The target is a polymerase beta nucleotidyltransferase domain-containing protein from Candidatus Shapirobacteria.

Target sequence, possibly a single domain: MKKIYKNIALKYASILNKNGINVDALYLFGSRIKGTNDKYSDLDTCIVSKSFGEDRVKNSADLYFYTKNASPLIEPHPFSLTDFKDKSNDFAQEIQKTGVRII

Starting nanobody, numbered sequentially along the chain: QVKLEESGGGLVQAGGSLRLSCAASGSISGVRYMGWFRQAPGKEREFVADISLRGGYTYYADSVKGRFTIYRDNYKNTVYLQMNSLKPEDTAVYYCNAIELKPFRVYWGQGTQVTVSS

Folding the sequences together gives this model.
């Protein structure tokens, strides 16, 4: 994984925490982590937060708002603590298996 | 622009089943999630379920887990909500939505009424 992606992730987590979105975990995943990306590929960023409820629209809007202060590469994916720990949540399981945990 | 066309609502007795459909058209290449919200009279709209379009991963509100199933047909760009073991408290207008994550955009259908009689 390129060090620039880790630096982007750390900056984003700092911004989120400063603005009331607890970052309980941060995973990078997707094509840039697998090495199958092109120059237009997003940096898929999973944010696990106790601040998130079930409403993906609200959680996604909140995460996107702060990407402009970090990097235009970020595609943010919100997860609540409950959903990320749920072993039946196959997306969360895939991220834990194939992603890189930064926080 | 993304256009969403819902269908499949109706009147059903408690314990019954319905299947909702939501067909997406237009500029859909940026859509990352499709899903369902519902709104009962006098209540705020609440999340029901969604599915990621890059892998088919599903996510459900606690109130519907084990009773509702969301799935998709990628060739038709259509998402379905199979609703089983329906209860009167499931009565609501059900809205399909689609989400782009970057830039963030949300699209809504016009809604389809589901009424569960006791």
């Amino acid at each position: 994984m390129k060090k620039i992606y880790k630096n982007i992730a750390l900056k984003y987590a700092s911004i989120l925490n400063k603005n009331g979105i607890n970052v309980d975990a941060l995973y990078l995943f997707g094509s840039r982590i697998k090495g199958t990306n092109d120059k237009y590929s997003d940096l898929d960023t999973c944010i696990v937060s106790k601040s998130f409820g079930e409403d993906r629209v609200k959680n996604s809007a909140d995460l996107y708002f702060y990407t402009k202060n970090a990097s235009p590469l970020i595609e943010p994916h919100p997860f609540s603590l409950t959903d990320f720990k749920d072993k039946s949540n196959d997306f969360a399981q895939e991220i834990q298996k194939t992603g890189v945990r930064i926080i | 622009q993304v256009k969403l066309e819902e269908s499949g609502g109706g009147l059903v007795q408690a314990g019954g089943s319905l299947r909702l459909s939501c067909a997406a058209s237009g500029s859909i290449s940026g859509v990352r999630y499709m899903g369902w919200f519902r709104q009962a009279p006098g209540k705020e709209r609440e999340f029901v379920a969604d599915i990621s379009l890059r892998g088919g991963y599903t996510y459900y509100a606690d109130s519907v887990k084990g009773r509702f199933t969301i799935y998709r047909d990628n060739y038709k760009n259509t998402v379905y909500l199979q609703m089983n073991s329906l209860k009167p408290e499931d009565t609501a207008v059900y809205y399909c939505n689609a989400i782009e994550l970057k830039p963030f955009r949300v699209y809504w259908g016009q809604g389809t009424q589901v009424t569960v009689s006791s």

All structures and binding effects described here are predicted by computation, and none has been measured.

## Variant 1: D50N

Binder D50, in CDR2, lies against the target's R56 and forms a salt bridge with it. What does D50N do?

The modelled interaction gets weaker. Asparagine still touches R56 but cannot pair with its charge, which probably explains the loss. The starting design remains the current lead.

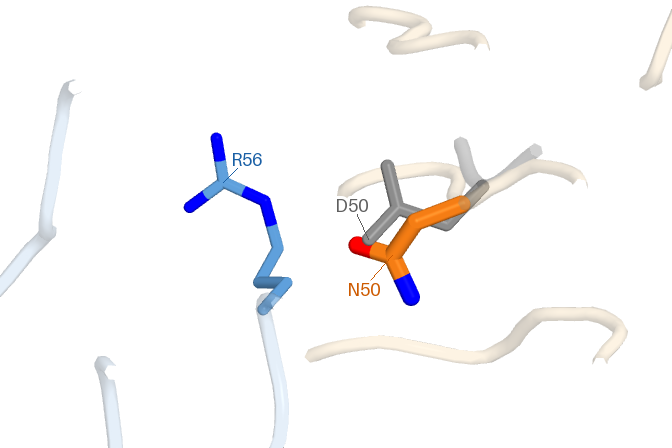
D50N beside target R56, with the old side chain gray, the new one orange and target residues blue. The close-ups each come from a single predicted structure, whose polar contacts are dashed; the text counts only contacts that most of the models share.

## Variant 2: F104M

In CDR3, F104 rests on the target's helical V57, S60, A61 and Y64. How does F104M compare?

The score is essentially unchanged, and the mutation is not kept. Methionine reaches the same residues, so a flexible nonpolar chain can apparently stand in for the ring.

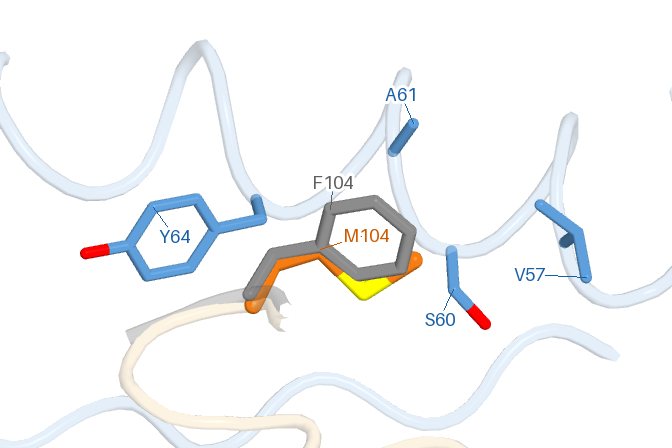
F104M with target V57, S60, A61 and Y64.

## Variant 3: G30R

G30, in CDR1, has no lasting contact with the target. What follows from G30R?

The modelled interaction gets stronger, and this variant becomes the current lead. Arginine forms salt bridges with target D42 and E75, while binder K102 settles against D42, I74 and E75. Positive charge beside this acidic patch likely outweighs losses elsewhere, including binder Y33's hydrogen bond to target H77.

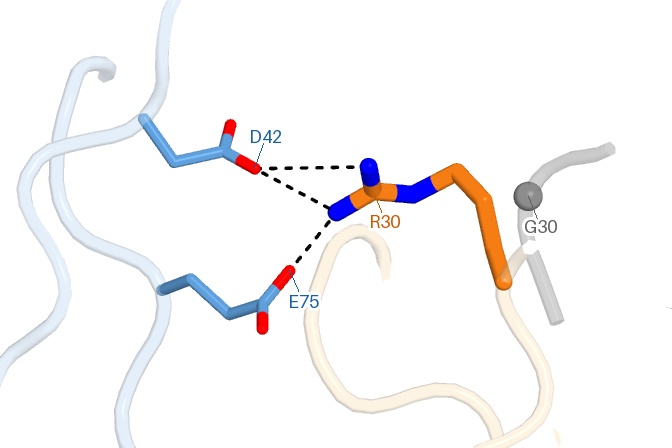
G30R with target D42 and E75.

## Variant 4: Y57L

In the current lead, CDR2 residue Y57 only grazes target N89. What is the effect of Y57L?

Predicted binding becomes much weaker, so tyrosine stays. Leucine actually gains contact with target D90, F91 and E94, although binder K102 loses some packing elsewhere. The contacts do not readily explain so large a drop.

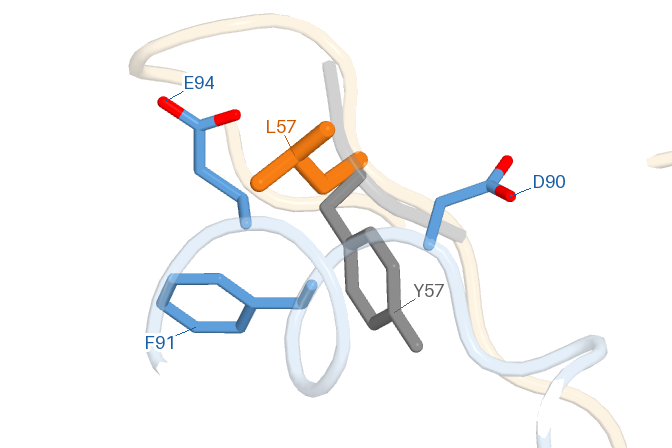
Y57L near target D90, F91 and E94, with the old binder laid onto the new pose.

## Variant 5: R54I + Y57V + P103M

In CDR2, R54 brushes target F29, D44, E75 and H77, and Y57 brushes N89; in CDR3, P103 sits on target Y64. How does R54I + Y57V + P103M fare?

It is far inferior by the score and is dropped. I54 meets target F91 and V57 meets N89 and D90, but M103 hardly reaches Y64, and binder F104 loses target V57. Looser CDR3 packing may contribute, as may losing Y57, but this variant cannot separate them.

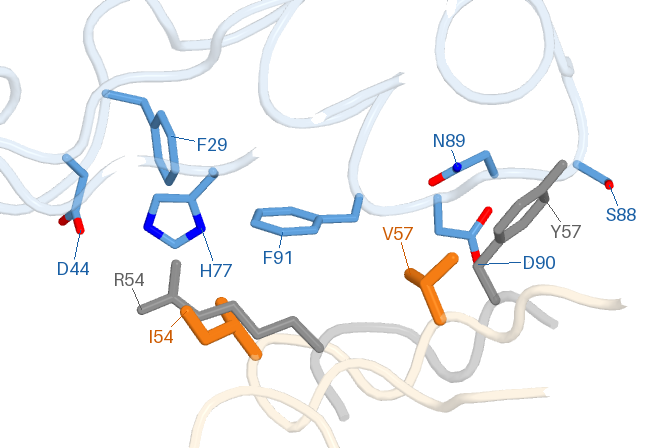
Y57V and R54I among target F29, D44, H77, N89, D90 and F91.

## Variant 6: F104Y

Binder F104 covers target V57, S60, A61 and Y64. What happens when F104Y adds a hydroxyl?

The modelled interaction weakens, and phenylalanine is retained. Tyrosine keeps S60, A61 and Y64 but trades packing on V57 for a hydrogen bond to its backbone. That bond may not repay the cost of burying a polar group on this largely nonpolar surface.

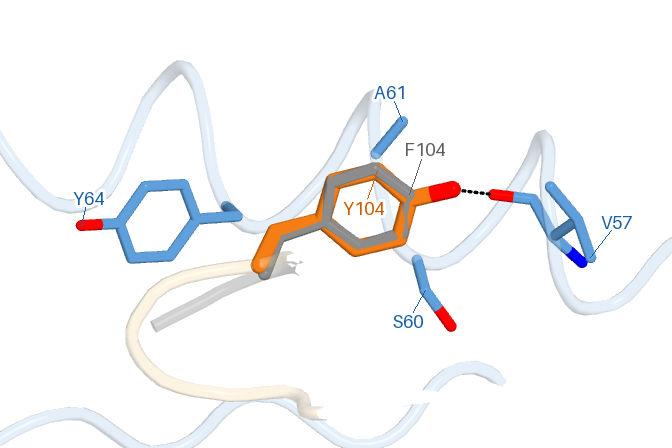
F104Y with target V57, S60, A61 and Y64.

## Variant 7: R32K + Y33F + D50K

In CDR1, R32 pairs with target E75 and Y33 leans on target R56, the salt-bridge partner of binder D50. What comes of R32K + Y33F + D50K?

The variant is far inferior by the score and is discarded. No reliable bound arrangement emerges, so its contacts cannot be read. Lysine at 50 could repel R56, though no mutation can be blamed individually.

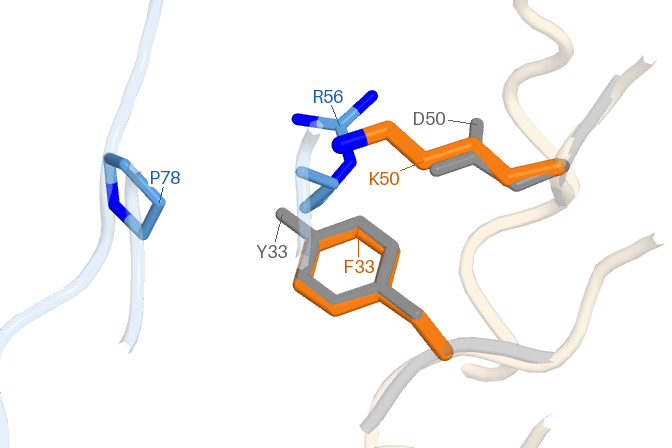
D50K and Y33F near target R56 and P78, with the variant laid onto the earlier design's pose.

## Variant 8: Y33E + N97I + K102Y

Binder Y33 touches target R56. In CDR3, N97 skims target V57, while K102 forms a salt bridge with D42 and lies along L73, I74 and E75. Where does Y33E + N97I + K102Y lead?

The modelled interaction gets much weaker, and the current lead stands. The binder shifts: E33 pairs with target R56, I97 still skims V57, and Y102 touches Y64 and hydrogen-bonds to the I74 backbone. The salt bridges from binder positions 30 and 102 vanish, which may contribute, but the causes are entangled.

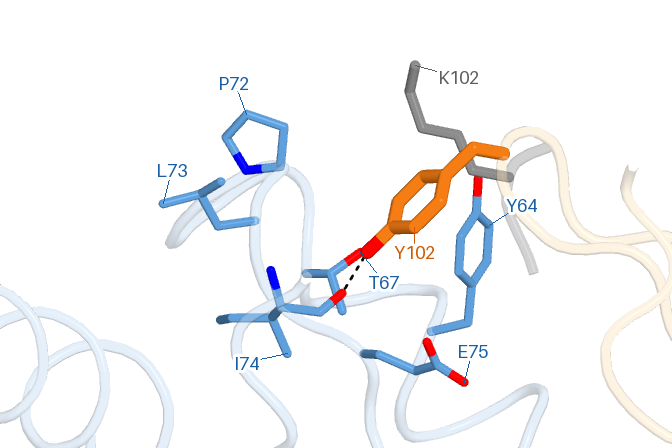
K102Y near target Y64, P72, L73, I74 and E75, with the old binder laid onto the new pose.

## Variant 9: R54W

Binder R54 makes only glancing contact with target F29, D44, E75 and H77. What does R54W change?

Predicted binding stays about level, so arginine remains. Tryptophan leans on target F91 instead, perhaps exchanging one modest contribution for another.

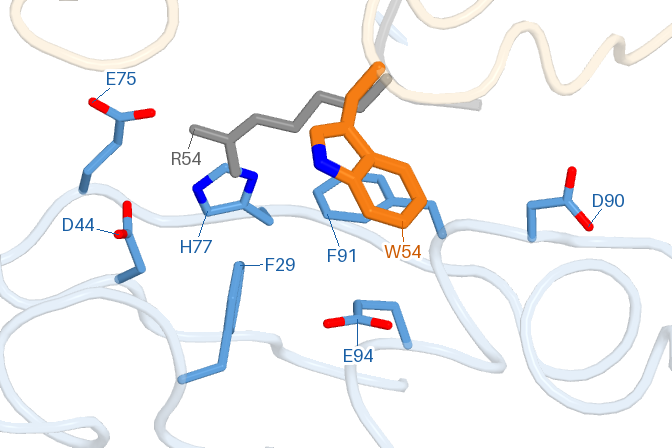
R54W with target F29, D44, E75, H77 and F91.

## Variant 10: F104I

The ring of binder F104 spans target V57, S60, A61 and Y64. How does F104I perform?

The modelled interaction is much weaker, and the mutation is rejected. Isoleucine holds S60, A61 and Y64 but misses V57. Since methionine is tolerated, the likely problem is shape: a shorter chain branched near the backbone may fit this helix poorly.

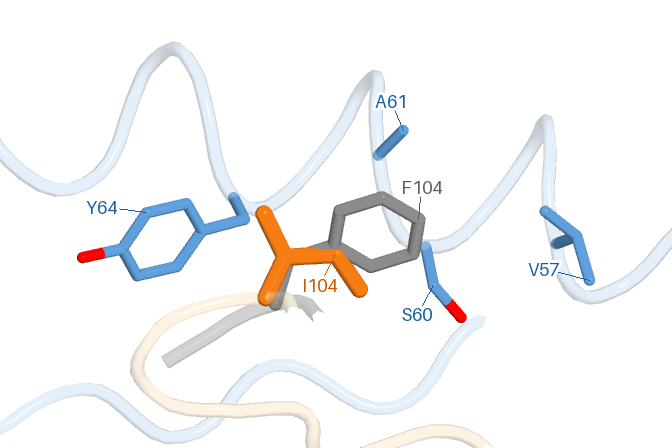
F104I with target V57, S60, A61 and Y64.

## Variant 11: R54I

Binder R54 sits loosely by target F29, D44, E75 and H77. What does R54I do alone?

By the score it is comparable to the current lead, which stays. Like tryptophan, isoleucine finds target F91. This position seems permissive, suggesting that variant 5 suffers from its other mutations or their combination.

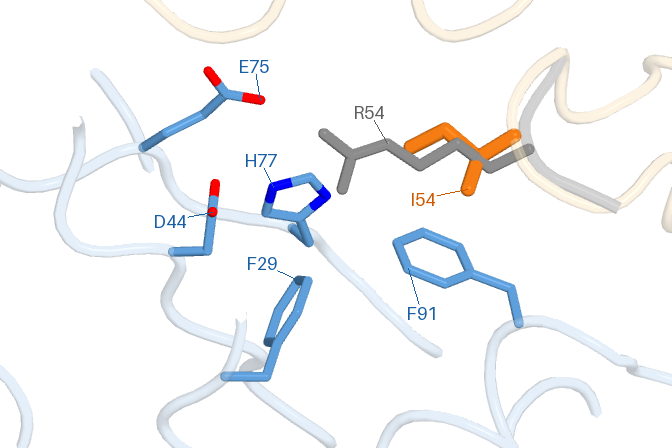
R54I with target F29, D44, E75, H77 and F91.

## Variant 12: R32Y

Binder R32 forms a salt bridge with target E75. What is the result of R32Y?

The modelled interaction holds steady, and the mutation is set aside. Tyrosine hydrogen-bonds to E75 and rests against both it and H77. A positive charge at 32 therefore appears dispensable.

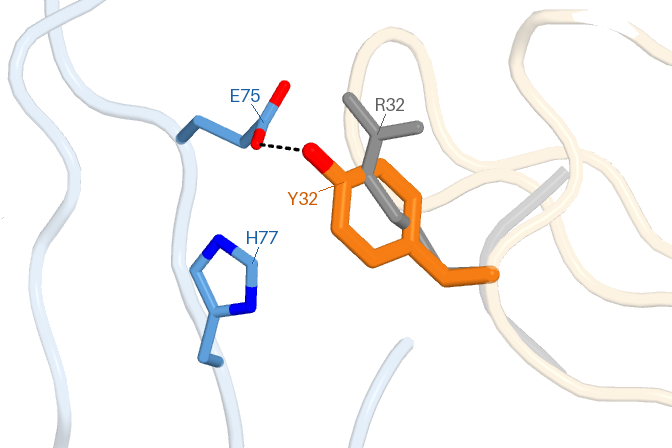
R32Y with target E75 and H77.

## Variant 13: Y33H

Binder Y33 lies against target R56. How does the design respond to Y33H?

It is inferior by the score, so tyrosine stays. Histidine makes no stable target contact, probably because its smaller ring lacks the reach. Binder F47 and Y59 take up contact with R56, while binder R30 loses its salt bridges.

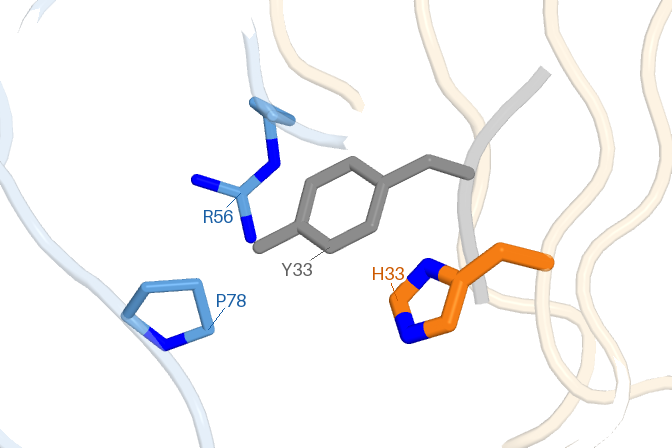
Y33H near target R56 and P78.

## Variant 14: L101N

In CDR3, L101 presses against target E75 and H77. What does L101N bring?

The modelled interaction strengthens, making this the current lead. Asparagine hydrogen-bonds to E75 and touches Y64; an amide plausibly suits the carboxylate better than leucine does. Binder Y33 leaves target R56 for F91 and a hydrogen bond to H77, and binder F47 meets R56. The gain comes even though R30 loses its salt bridges.

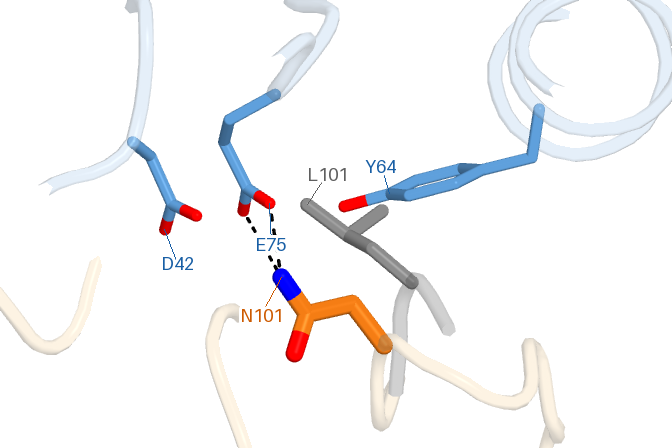
L101N near target D42, Y64 and E75, with the old binder laid onto the new pose.

## Variant 15: R32S + N101Y + F104H

Binder R32 pairs with target E75, N101 hydrogen-bonds to E75 and touches Y64, and F104 now covers S60, A61 and Y64. How does R32S + N101Y + F104H compare?

Predicted binding is far weaker, and none of these mutations is kept. S32 scarcely reaches E75, Y101 preserves the hydrogen bond, and H104 hydrogen-bonds to S60 while touching A61 and Y64. Polarity at 104 is a plausible cost, echoing F104Y, but it is not isolated here.

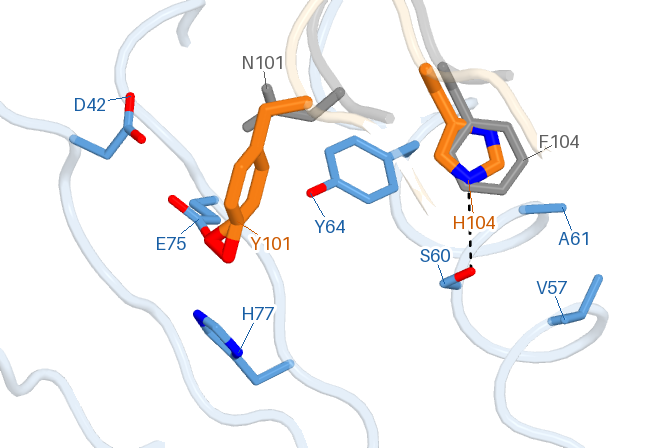
N101Y and F104H with target V57, S60, A61, Y64, E75 and H77.

## Variant 16: R32I + T58I + Y59F

Binder R32 pairs with target E75. In CDR2, T58 hydrogen-bonds to target D90, and Y59 lies on R56, F79 and D83, hydrogen-bonding to D83 and the S80 backbone. What does R32I + T58I + Y59F yield?

It is superior by the score and becomes the current lead, carrying all these mutations forward. I32 only brushes target Y64 and E75, and I58 brushes N89. F59 gives up the hydrogen bonds but keeps its packing and adds target F91. A nonpolar ring may suit the F79 and F91 surface, though credit belongs to the combination.

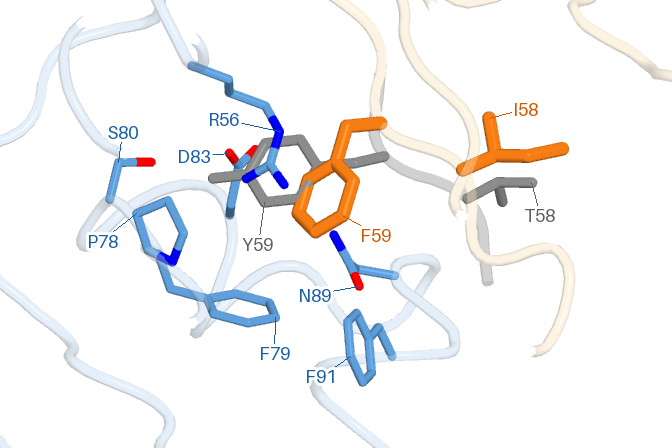
Y59F and T58I with target R56, F79, S80, D83, N89 and F91.

## Variant 17: F59V

Binder F59 nestles among target R56, F79, D83 and F91. What happens with F59V?

The modelled interaction gets much weaker, so phenylalanine stays. Valine barely reaches target E54, R56 and D83, and binder Y57 loses its hold on D90 and F91. The small side chain probably cannot fill the space the ring occupies.

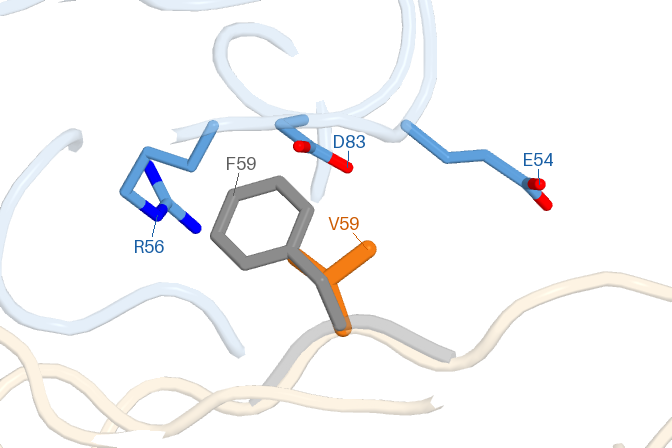
F59V near target E54, R56 and D83, with the old binder laid onto the new pose.

## What this target wants

The best design overall is variant 16, carrying G30R + R32I + T58I + Y59F + L101N. It is far superior to the start by the score, and its interface is predicted with confidence.

Final sequence: QVKLEESGGGLVQAGGSLRLSCAASGSISRVIYMGWFRQAPGKEREFVADISLRGGYIFYADSVKGRFTIYRDNYKNTVYLQMNSLKPEDTAVYYCNAIENKPFRVYWGQGTQVTVSS

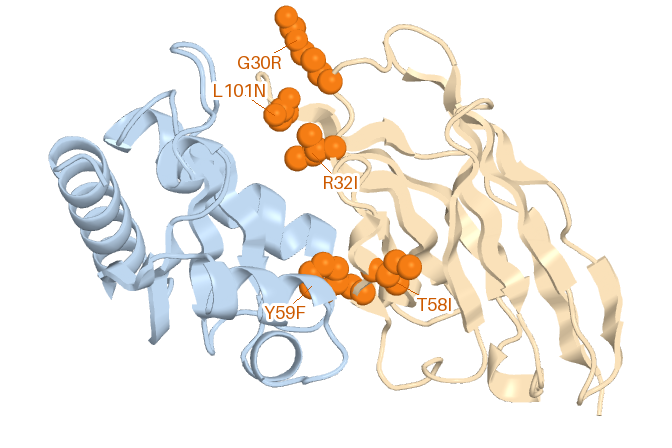
The final complex, with the target pale blue, the binder pale orange and side chains that differ from the start as orange spheres.

The predictions favor an acid at binder position 50 to pair with target R56, and a large ring at 59 against R56, F79, D83 and F91. They favor tyrosine at 33, which hydrogen-bonds to target H77, and at 57, beside D90 and F91. Position 104 prefers phenylalanine or methionine against target S60, A61 and Y64, while binder F37, I99, V106 and W108 surround target V57 with nonpolar side chains.

Near the target's acidic D42 and E75, the models favor asparagine over leucine at 101 and retain lysine at 102. Arginine at 30 helps when introduced, although its salt bridges do not persist. Positions 32 and 54 appear more forgiving.

The changes to avoid, by these predictions, are removing the negative charge at 50, shrinking the rings at 33, 57 or 59, and placing tyrosine or isoleucine at 104.